# Reshaping a two-helix face against AIM7

The target is Protein AIM7, from Saccharomycetales.

Target sequence: MSNLYKIGTETRNKIKKFRTSTARTDSIKALSIKIEPKPSYEIIVDEDEQEELDEIEDLSELAEILPDNSPRFVLTAYPTTTKDGFKQTPLVLVYWKPMTVVSQEWKMLYAGALEMIREECGTFKLIEVSSGLEDDSDVEELREQLENC

Starting design, a 94-residue minibinder: HNEGETEAEKYRIYWSRVYFEDLIEAAIEGDDEEVAALHDILIDLVKRFSPEQKEKYREELKRMTREAMAKYKGEDGAEIERRLRRLIDEIFSQ

Computed backbone of the complex, before any changes:
Amino acid sequence: MSNLYKIGTETRNKIKKFRTSTARTDSIKALSIKIEPKPSYEIIVDEDEQEELDEIEDLSELAEILPDNSPRFVLTAYPTTTKDGFKQTPLVLVYWKPMTVVSQEWKMLYAGALEMIREECGTFKLIEVSSGLEDDSDVEELREQLENC
Amino acid sequence: HNEGETEAEKYRIYWSRVYFEDLIEAAIEGDDEEVAALHDILIDLVKRFSPEQKEKYREELKRMTREAMAKYKGEDGAEIERRLRRLIDEIFSQ
């Protein structure tokens, strides 16, 4: 018997390497994590999306890369400067679930995995994104939330 | 207790433990490049700790090391533990 969801060693290692490689980044970095459909329900990095995500320079580019019809867990490294003047790059889990996702099955599948993914990523903060980042105000809202980590 | 700590201090405390757990795992796996990278990250984070926080966290990292190595079954456990203790000393010697 296996759990409904599976996080393999390869995915766990990619998450660890992401934490190490982004700890002192000067630019936004993102790791796109998805759930494979049944029967496996395996939690993996989306390698096709990742090729584009590795090149982003701004939050607005997420909307161009992430799917309209499926959720994602996006482990995000966003460089910030604290009130005492120190630079840091907290990892934040961005739960991508735009309103254009119509599949109730996908919604339930991702909601059920959320706590497992938070624990594996080690993230302190979760930000939900439902807007699809279609407007500049949606991007600015996300930026403000990331900067207040 | 943590009541007087700023958000930046809470961040550094939280992530210092996460990165050190990753460092222990990398040391067990023999991934020397990852150990070196995590070591540098921890040195940078701990530089910003107060003297009181440094003393508390030095002891906490030693405890985490003992607990991890108590569970480890490999024949090289003593060597790994000596390495980890040296790395801790270097982190707090800045």
């Amino acid at each position: 018997m296996s759990n409904l969801y599976k996080i393999g060693t390869e995915t766990r290692n990619k998450i660890k390497k992401f934490r190490t490689s982004t700890a002192r980044t000067d630019s936004i970095k993102a790791l796109s994590i998805k759930i494979e459909p049944k029967p496996s329900y395996e939690i993996i990095v989306d390698e096709d999306e990742q090729e584009e995500l590795d090149e982003i320079e701004d939050l607005s580019e997420l909307a161009e890369i992430l799917p309209d019809n499926s959720p994602r867990f996006v482990l995000t490294a966003y460089p910030t400067t604290t009130k005492d003047g120190f630079k840091q790059t907290p990892l934040v889990l961005v739960y991508w679930k735009p309103m254009t996702v119509v599949s109730q099955e996908w919604k339930m599948l991702y909601a059920g995995a959320l706590e497992m993914i938070r624990e594996e990523c080690g993230t302190f903060k979760l930000i939900e994104v439902s807007s699809g980042l279609e407007d500049d105000s949606d991007v600015e809202e996300l930026r403000e939330q990331l900067e207040n980590c | 207790h943590n009541e007087g700590e700023t958000e930046a201090e809470k961040y550094r405390i939280y992530w210092s433990r996460v990165y050190f757990e990753d460092l222990i795992e990398a040391a067990i796996e023999g991934d020397d490049e990852e150990v070196a990278a995590l070591h540098d990250i921890l040195i940078d984070l701990v530089k910003r700790f107060s003297p009181e926080q440094k003393e508390k966290y030095r002891e906490e990292l030693k405890r985490m090391t003992r607990e991890a190595m108590a569970k480890y079954k490999g024949e090289d456990g003593a060597e790994i533990e000596r390495r980890l203790r040296r790395l801790i000393d270097e982190i707090f010697s800045q």

Every structure and every verdict on binding here is computed: the labels rest on predicted structures and how their interfaces score, not on laboratory measurement.

## Where the two helices meet the target's Arg19 and Arg24

Do the substitutions Val18 to Arg and Tyr19 to Ser on helix 1, with Asp40 to Gly and Asp44 to Lys on helix 2, favour or disfavour binding to the target?

Prediction: They strongly disfavour it, and the starting design remains the incumbent. There, Val18 packs against the target's Arg19, Tyr19 covers the target's Arg19 and Ala23, and Asp40 and Asp44 lightly touch the target's Arg24. The candidate's modelled complex is too uncertain to show what replaces these contacts. Arg18 and Lys44 probably set positive charge against the target's arginines, but four changes came together and none can be singled out.

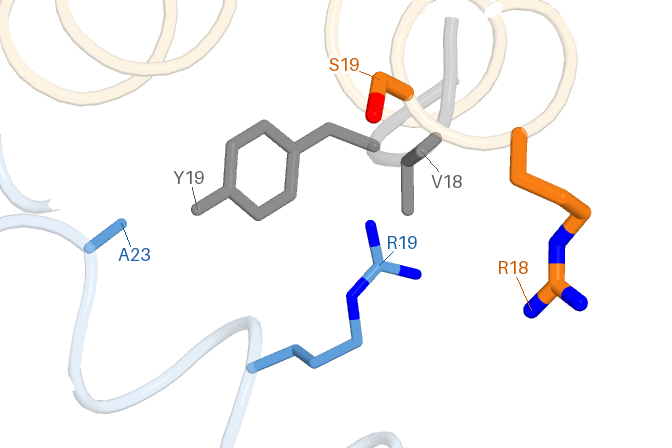
Close-up of Val18 to Arg and Tyr19 to Ser, with old side chains grey, new ones orange, and the target's Arg19 and Ala23 blue. Throughout, dashed lines are the polar contacts of just the one model drawn; the text follows the consensus of the predictions, so the two can differ.

## Helix 1 along the target's strand edge and Gly122 loop

Is the candidate with Ala8 to Lys, Tyr14 to His, Trp15 to Gln and Glu25 to Asp, all on helix 1, worse at binding the target than the incumbent?

Prediction: No, it is expected to be better, and it becomes the incumbent. Lys8 only grazes the target's Thr82, Gln88 and Cys149, where Ala8 packed on Thr82. Gln15 keeps Trp15's contact with the target's Leu91 but gives up Gly122 and Thr123. Asp25 preserves the salt bridge to the target's Lys16. His14 holds the old hydrogen bond to the backbone of the target's Gly122 and adds one to Thr123, which may be part of the gain. Nearby, Lys10 now packs on the target's Phe124 and Val18 on Gly122, while Glu34 no longer packs on Lys17. The four substitutions share the credit.

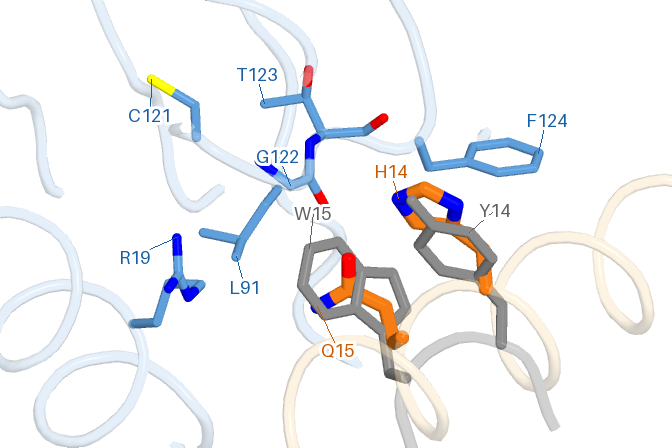
Close-up of Tyr14 to His and Trp15 to Gln beside the target's Arg19, Leu91, Cys121, Gly122, Thr123 and Phe124.

Would ordering Tyr11 to Phe, His14 to Ser and Tyr19 to Met on helix 1, plus Ala37 to Thr on helix 2, give a better binder than the incumbent?

Prediction: No, a worse binder is expected, so the incumbent stays. Tyr11 packs on the target's Gln88, Thr89, Pro90 and Phe124 and hydrogen-bonds to the backbone of Thr89; Phe11 keeps only Pro90 and Phe124. Ser14 loses His14's backbone hydrogen bonds to the target's Gly122 and Thr123, keeping Phe124. Met19 holds Arg19 but drops Ala23, and Ile41 on helix 2 loses the target's Thr20. Residue 37 touches Thr20 only lightly either way. Serine is probably too small to do histidine's work, though the joint change doesn't isolate it.

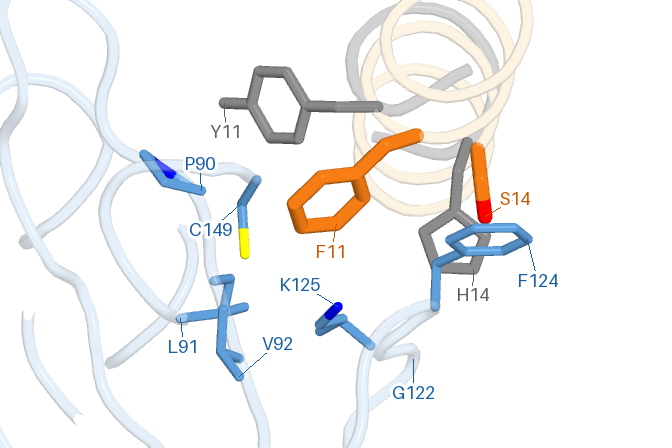
Close-up of Tyr11 to Phe and His14 to Ser, with the target's Pro90, Leu91, Val92, Gly122, Phe124, Lys125 and Cys149.

## Helix 2 beside Arg24, and its neighbours

Does the single substitution Asp40 to Tyr, on helix 2, favour or disfavour binding to the target?

Prediction: It does neither; the two designs are predicted to be about equal, and the incumbent is kept. Asp40 makes a hydrogen bond from its own backbone to the target's Arg24. Tyr40 instead reaches Arg24 with its side chain, both hydrogen-bonding and packing. One kind of contact seems to stand in for the other.

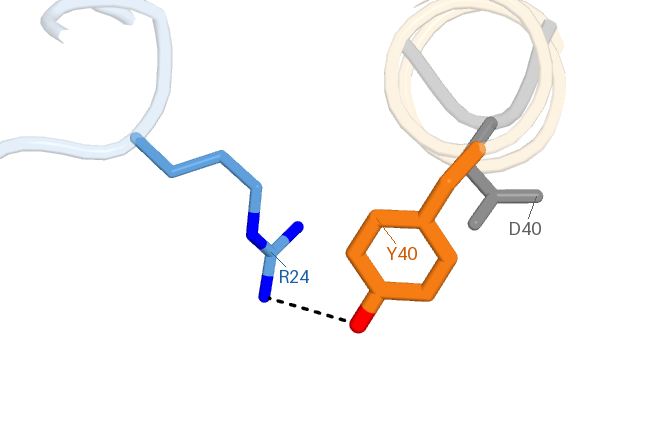
Close-up of Asp40 to Tyr beside the target's Arg24.

Is the candidate with Tyr11 to Leu and Gln15 to Arg on helix 1, and Glu34 to Ala and Asp40 to Leu on helix 2, worse at binding the target than the incumbent?

Prediction: Yes, it is expected to be much worse, and the incumbent stands. At stake are Tyr11's contacts with the target's Gln88, Thr89, Pro90 and Phe124, Gln15's packing on Leu91, Glu34's hydrogen bond to and packing on Thr20, and Asp40's backbone bond to Arg24. The model doesn't place the new complex reliably, so their fate is unknown. Ala34 has neither the charge nor the length of glutamate, a likely handicap, but the joint change leaves the cause open.

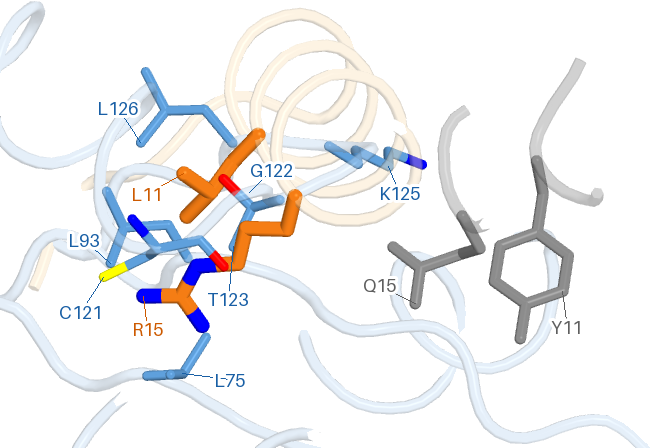
Close-up of Gln15 to Arg and Tyr11 to Leu, the variant laid onto the earlier design's pose, with the target's Leu75, Leu93, Cys121, Gly122, Thr123, Lys125 and Leu126.

Would ordering Asp44 to Glu, on helix 2, give a better binder than the incumbent?

Prediction: No, an equivalent binder is expected, and the incumbent is unchanged. Asp44 makes only slight contact with the target's Arg24, and Glu44 does the same. The negative charge is preserved and little else depends on the position, which probably explains the even result.

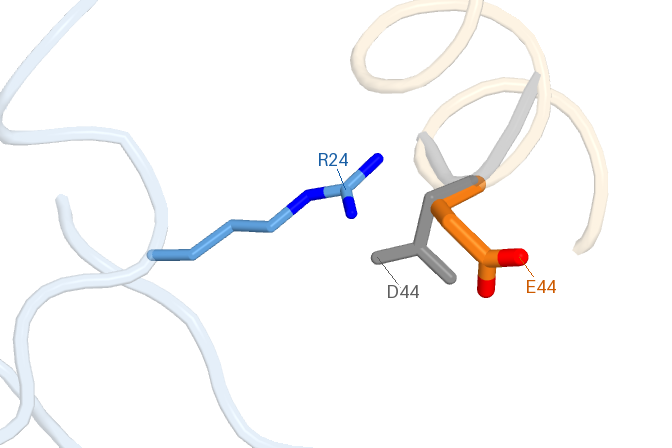
Close-up of Asp44 to Glu beside the target's Arg24.

Does Asp40 to Gln, at the helix 2 position where tyrosine was tried, favour or disfavour binding to the target?

Prediction: It does neither; binding is predicted to stay about the same, and the incumbent is retained. The backbone hydrogen bond to the target's Arg24 fades to a light touch, while the binder's Arg48 gains a salt bridge with the target's Asp84. With tyrosine and glutamine both neutral in effect, the contact at residue 40 probably carries little weight.

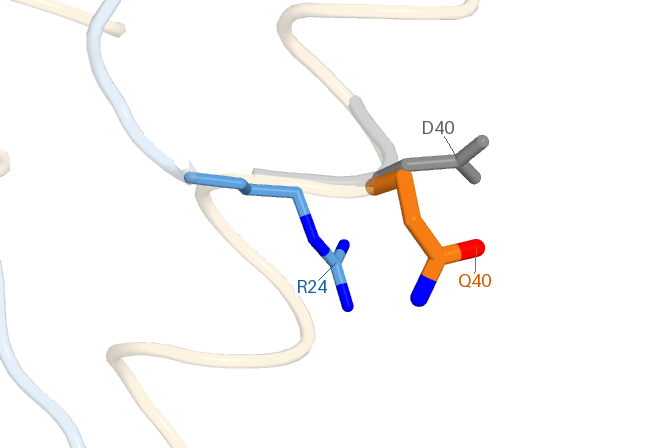
Close-up of Asp40 to Gln beside the target's Arg24.

## Along helix 1, from Phe124 to Lys16

Is the candidate with Lys10 to Trp, Tyr11 to Thr and Asp22 to Glu on helix 1, and Ile41 to Tyr on helix 2, worse at binding the target than the incumbent?

Prediction: Yes, it is expected to be much worse, and it is set aside. In the incumbent, Lys10 packs on the target's Phe124, Tyr11 covers the stretch from Gln88 to Pro90 as well as Phe124, Asp22 forms a salt bridge with Arg19, and Ile41 packs on Thr20 and Ala23. The new arrangement can't be read with confidence. Threonine is much smaller than tyrosine and probably fills less of the space at residue 11, but any of the four could be responsible.

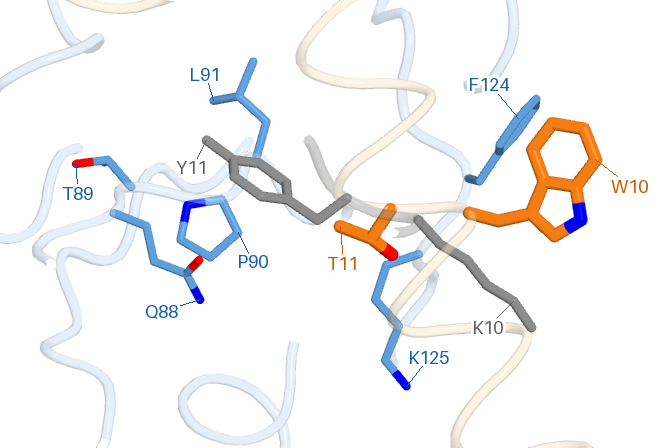
Close-up of Tyr11 to Thr and Lys10 to Trp, with the target's Gln88, Thr89, Pro90, Leu91, Phe124 and Lys125.

Would ordering Glu29 to Asp, near the end of helix 1, give a better binder than the incumbent?

Prediction: No, an equivalent binder is expected, and the incumbent carries on. Glu29 has only slight contact with the target's Lys16, and the shorter Asp29 has no lasting contact at all. Glu34 picks up packing on the target's Lys17. So little rested on residue 29 that its loss probably costs almost nothing.

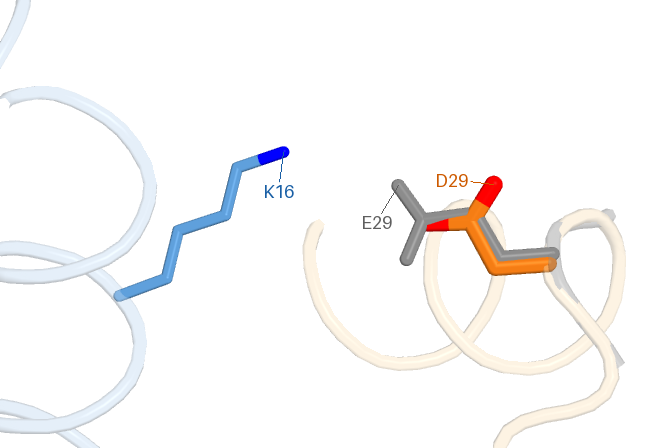
Close-up of Glu29 to Asp beside the target's Lys16.

Do Glu7 to Asp and Asp22 to Asn on helix 1, with Glu34 to Asp and Leu38 to Met on helix 2, favour or disfavour binding to the target?

Prediction: They strongly disfavour it, and the incumbent stays. Asp7 only skims the target's Phe124, where Glu7 packed. Asn22 trades the salt bridge with the target's Arg19 for hydrogen bonds to Arg19, Thr20 and the backbone of Lys16. Asp34 gains a salt bridge with Lys17 but loses its hydrogen bond to Thr20, and Met38 packs on Thr20 as Leu38 did. Elsewhere, Asp40 and Arg48 gain salt bridges with the target's Arg24 and Asp84, and Ile41 shifts from Thr20 to Arg24. The neutral Asn22 may be costly opposite an arginine, but the contacts alone don't account for so large a fall.

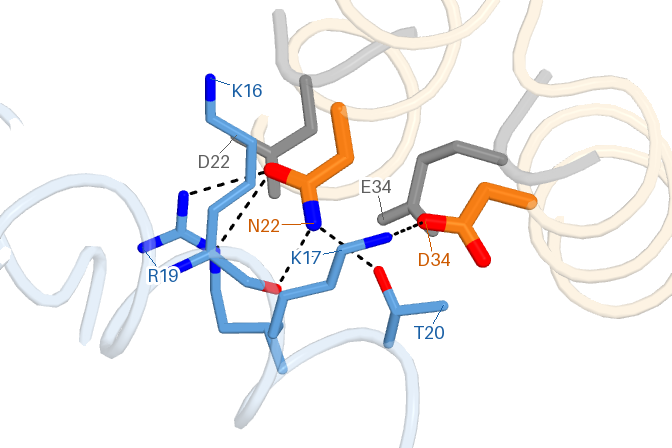
Close-up of Asp22 to Asn and Glu34 to Asp, with the target's Lys16, Lys17, Arg19 and Thr20.

## Residue 11 and the surfaces on either side

Is the variant with Tyr11 to Met, on helix 1, worse at binding the target than the incumbent?

Prediction: No, it is expected to be better, and it becomes the new incumbent. Tyr11's hydrogen bond to the backbone of the target's Thr89 disappears, as does its packing on Gln88 and Thr89. Met11 keeps Pro90 and Phe124 and adds Lys125 and Cys149, while His14 stops packing on Thr123. A long nonpolar side chain probably suits this surface better than the tyrosine. Because this is a single substitution, the gain belongs to it.

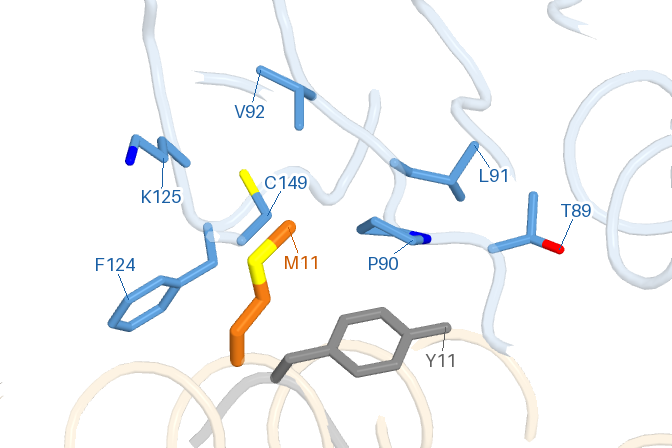
Close-up of Tyr11 to Met, with the target's Thr89, Pro90, Leu91, Val92, Phe124, Lys125 and Cys149.

Would ordering Val18 to Tyr on helix 1, with Glu34 to Asp, Ile41 to Phe and Arg48 to Gln on helix 2, give a better binder than the incumbent?

Prediction: No, a much worse binder is expected, and the incumbent holds. Tyr18 keeps Val18's packing on the target's Arg19 and Gly122 and adds a hydrogen bond to the backbone of Glu119. Gln48 retains Arg48's contacts with Phe86 and Gln88. Asp34 keeps its salt bridge with Lys17 but loses Thr20, while Phe41 keeps Ala23 and exchanges Thr20 for Arg24. Glu7 also lets go of Phe124. Aspartate's shorter reach may explain the lost Thr20 contact at residue 34, but not the full size of the drop.

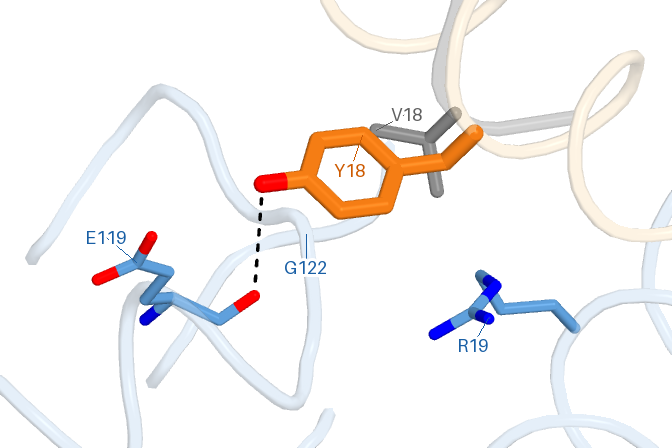
Close-up of Val18 to Tyr, with the target's Arg19, Glu119 and Gly122.

Do Lys8 to Phe, Tyr19 to Asp and Asp25 to Gln on helix 1, with Glu34 to Asn on helix 2, favour or disfavour binding to the target?

Prediction: They strongly disfavour it, and the incumbent stays. Phe8 packs on the target's Gln88, Glu147 and Cys149, where Lys8 packed on Asn148 and Cys149. Asp19 gains a salt bridge with Arg19 but loses Tyr19's packing there and on Ala23. Gln25 loses Lys16; Asn34 loses Lys17 and barely meets Thr20. Elsewhere, Arg12 gains a hydrogen bond to Gln88, but Glu7's packing on Phe124, Gln15's bond to the backbone of Thr89 and Asp31's salt bridge with Lys17 all vanish. Removing two acids that face lysines probably hurts, though the shares can't be separated.

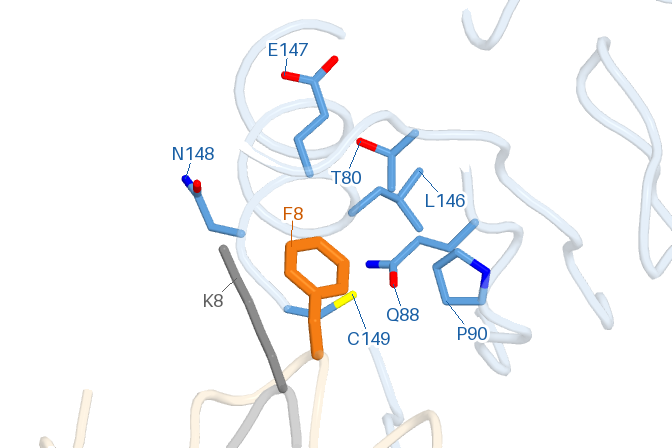
Close-up of Lys8 to Phe, with the target's Thr80, Gln88, Pro90, Leu146, Glu147, Asn148 and Cys149.

## Residue 22 opposite Arg19, and back along helix 1

Is the variant with Asp22 to Ala, on helix 1, worse at binding the target than the incumbent?

Prediction: Yes, it is expected to be much worse, and Asp22 is kept. The aspartate's salt bridge with the target's Arg19 goes, and Ala22 makes no lasting contact. Tyr19 also loses Ala23, while Asp25 and Asp31 lose their salt bridges with Lys16 and Lys17. Removing one negative charge probably weakens the hold on this basic patch, and here nothing else was changed.

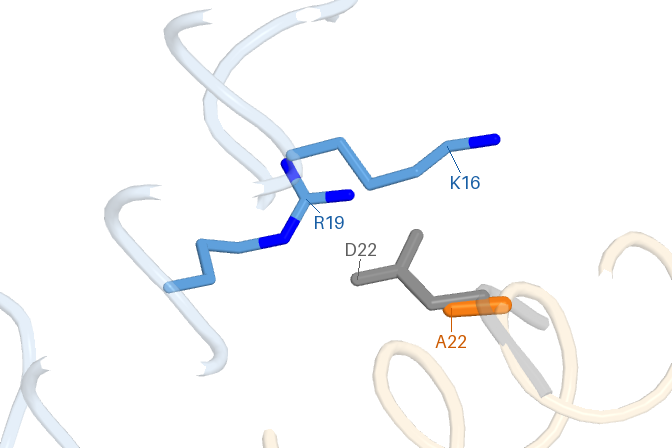
Close-up of Asp22 to Ala beside the target's Lys16 and Arg19.

Would ordering Asp22 to Trp, at the same position, give a better binder than the incumbent?

Prediction: No, a much worse binder is expected, and the incumbent remains. The salt bridge between Asp22 and the target's Arg19 is again what is put at risk, and the model gives no dependable picture of what Trp22 does instead. Tryptophan is bulky and uncharged, so it probably can't replace the acid.

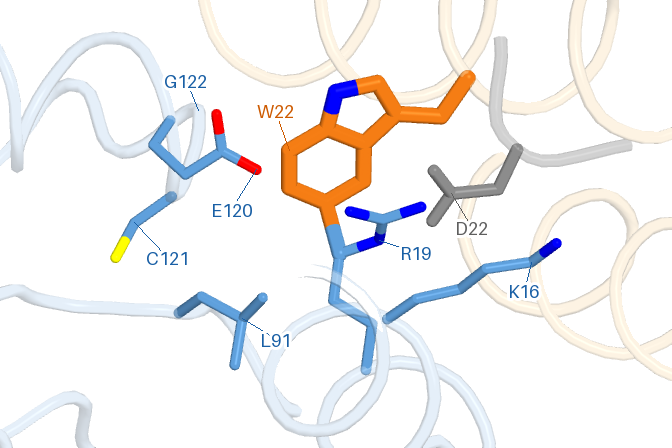
Close-up of Asp22 to Trp, with the target's Lys16, Arg19, Leu91, Glu120, Cys121 and Gly122.

Does Arg12 to Gln, on helix 1, favour or disfavour binding to the target?

Prediction: It does neither; binding is predicted to be about the same, and the incumbent is kept. Arg12 and Gln12 each make only faint contact with the target's Gln88. Met11 loses its packing on Lys125, apparently without much penalty. The position probably sits too lightly on the target for its charge to matter.

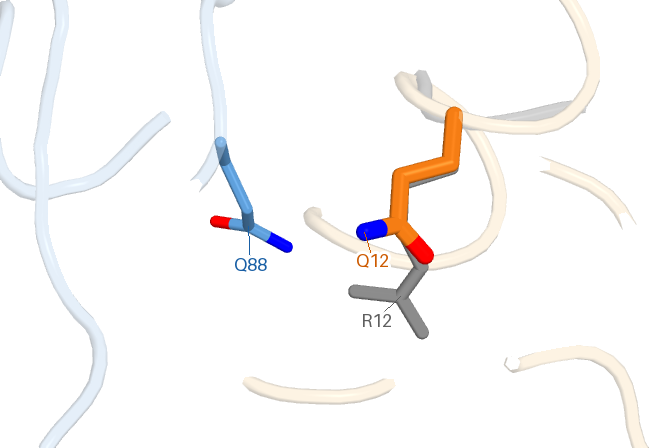
Close-up of Arg12 to Gln beside the target's Gln88.

Is the candidate with Met11 to Arg, Asp22 to Asn and Asp25 to Glu on helix 1, and Leu38 to Val on helix 2, worse at binding the target than the incumbent?

Prediction: Yes, it is expected to be much worse, and the incumbent stays. Arg11 keeps the target's Pro90 and Phe124 and gains hydrogen bonds to Gln88 and the backbone of Cys149, but stops packing on Lys125 and Cys149. Asn22 hydrogen-bonds to Arg19 without the salt bridge. Glu25 still pairs with Lys16, and Val38 only brushes Thr20. Tyr19 gains a hydrogen bond to the backbone of Arg19, while Gln15 loses Pro90. The missing charge at residue 22 is a likely contributor, not a proven sole cause.

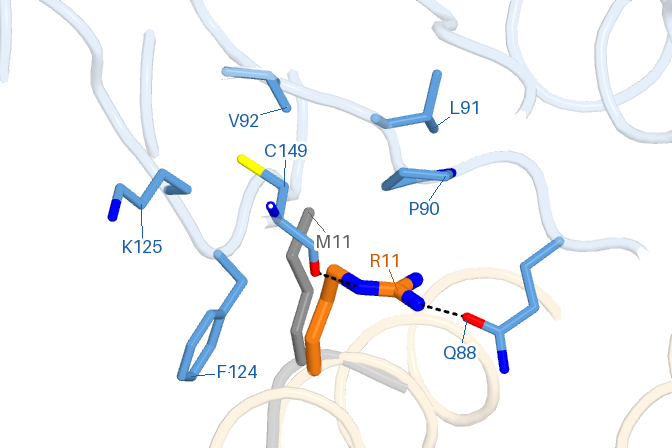
Close-up of Met11 to Arg, with the target's Gln88, Pro90, Leu91, Val92, Phe124, Lys125 and Cys149.

Would ordering Glu7 to Ile, Met11 to Tyr and Asp22 to Gly on helix 1, with Glu34 to Lys on helix 2, give a better binder than the incumbent?

Prediction: No, a much worse binder is expected, and the incumbent is unchanged. It relies on Glu7 against the target's Phe124, Met11 across Pro90, Phe124, Lys125 and Cys149, Asp22 paired with Arg19, and Glu34 paired with Lys17 and bonded to Thr20. The candidate's pose is too unsure to trace any of these. Lys34 would probably repel Lys17, but the four changes can't be untangled.

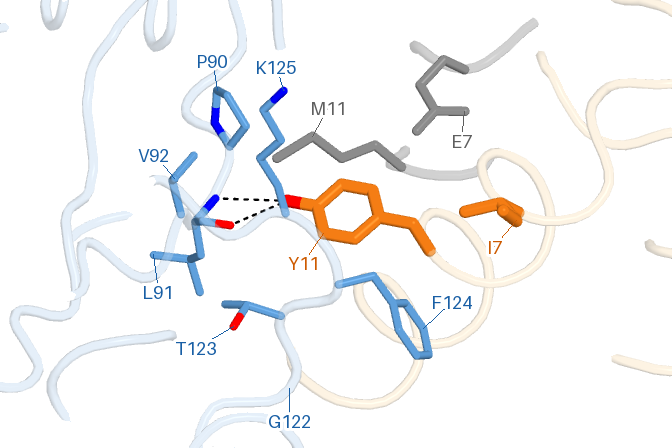
Close-up of Met11 to Tyr and Glu7 to Ile, with the target's Pro90, Leu91, Val92, Gly122, Thr123, Phe124 and Lys125.

## The whole interface

The overall best is the incumbent carrying Ala8 to Lys, Tyr11 to Met, Tyr14 to His, Trp15 to Gln and Glu25 to Asp. It is predicted to bind far better than the starting design.

Final design: HNEGETEKEKMRIHQSRVYFEDLIDAAIEGDDEEVAALHDILIDLVKRFSPEQKEKYREELKRMTREAMAKYKGEDGAEIERRLRRLIDEIFSQ

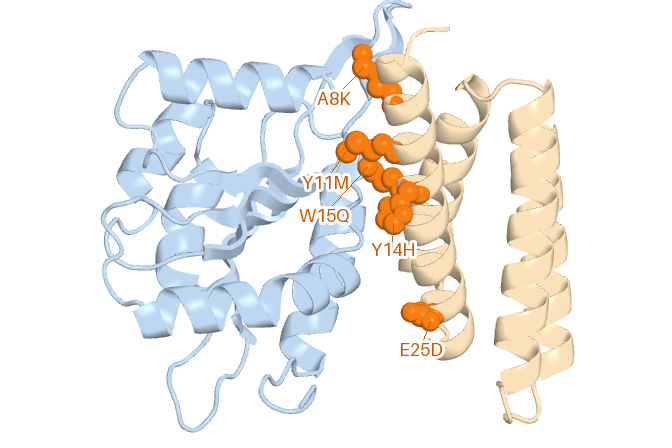
The whole final complex, with the target pale blue, the binder pale orange, and side chains that differ from the start as orange spheres.

## What this target wants from a binder

The predictions favour acids facing the target's basic patch. Asp22, opposite Arg19, has the firmest case: alanine and tryptophan each cost a great deal on their own. Asparagine, glutamate and glycine there appeared only in losing groups, so their separate effects are unknown. Asp25 and Asp31 pair with Lys16 and Lys17, and Glu34 pairs with Lys17 while also bonding to Thr20. Every group that altered Glu34 lost, which is suggestive but not proof.

Along the strand edge, the predictions favour a long nonpolar side chain at residue 11, where methionine beats tyrosine in a direct comparison. His14 and Gln15 serve the Gly122 loop and Leu91, but they arrived in a group and share its credit. Tyr19, Leu38 and Ile41 supply packing around Arg19, Thr20 and Ala23; their replacements were tried only in losing groups, so keeping them is the cautious choice.

Residues 12, 29, 40 and 44 offer more freedom, since single substitutions there changed little. What the predictions advise against most clearly is giving up the acid at residue 22. Adding positive charge towards Lys17, Arg19 or Arg24 also looks unwise, though that rests on chemistry and on grouped changes alone.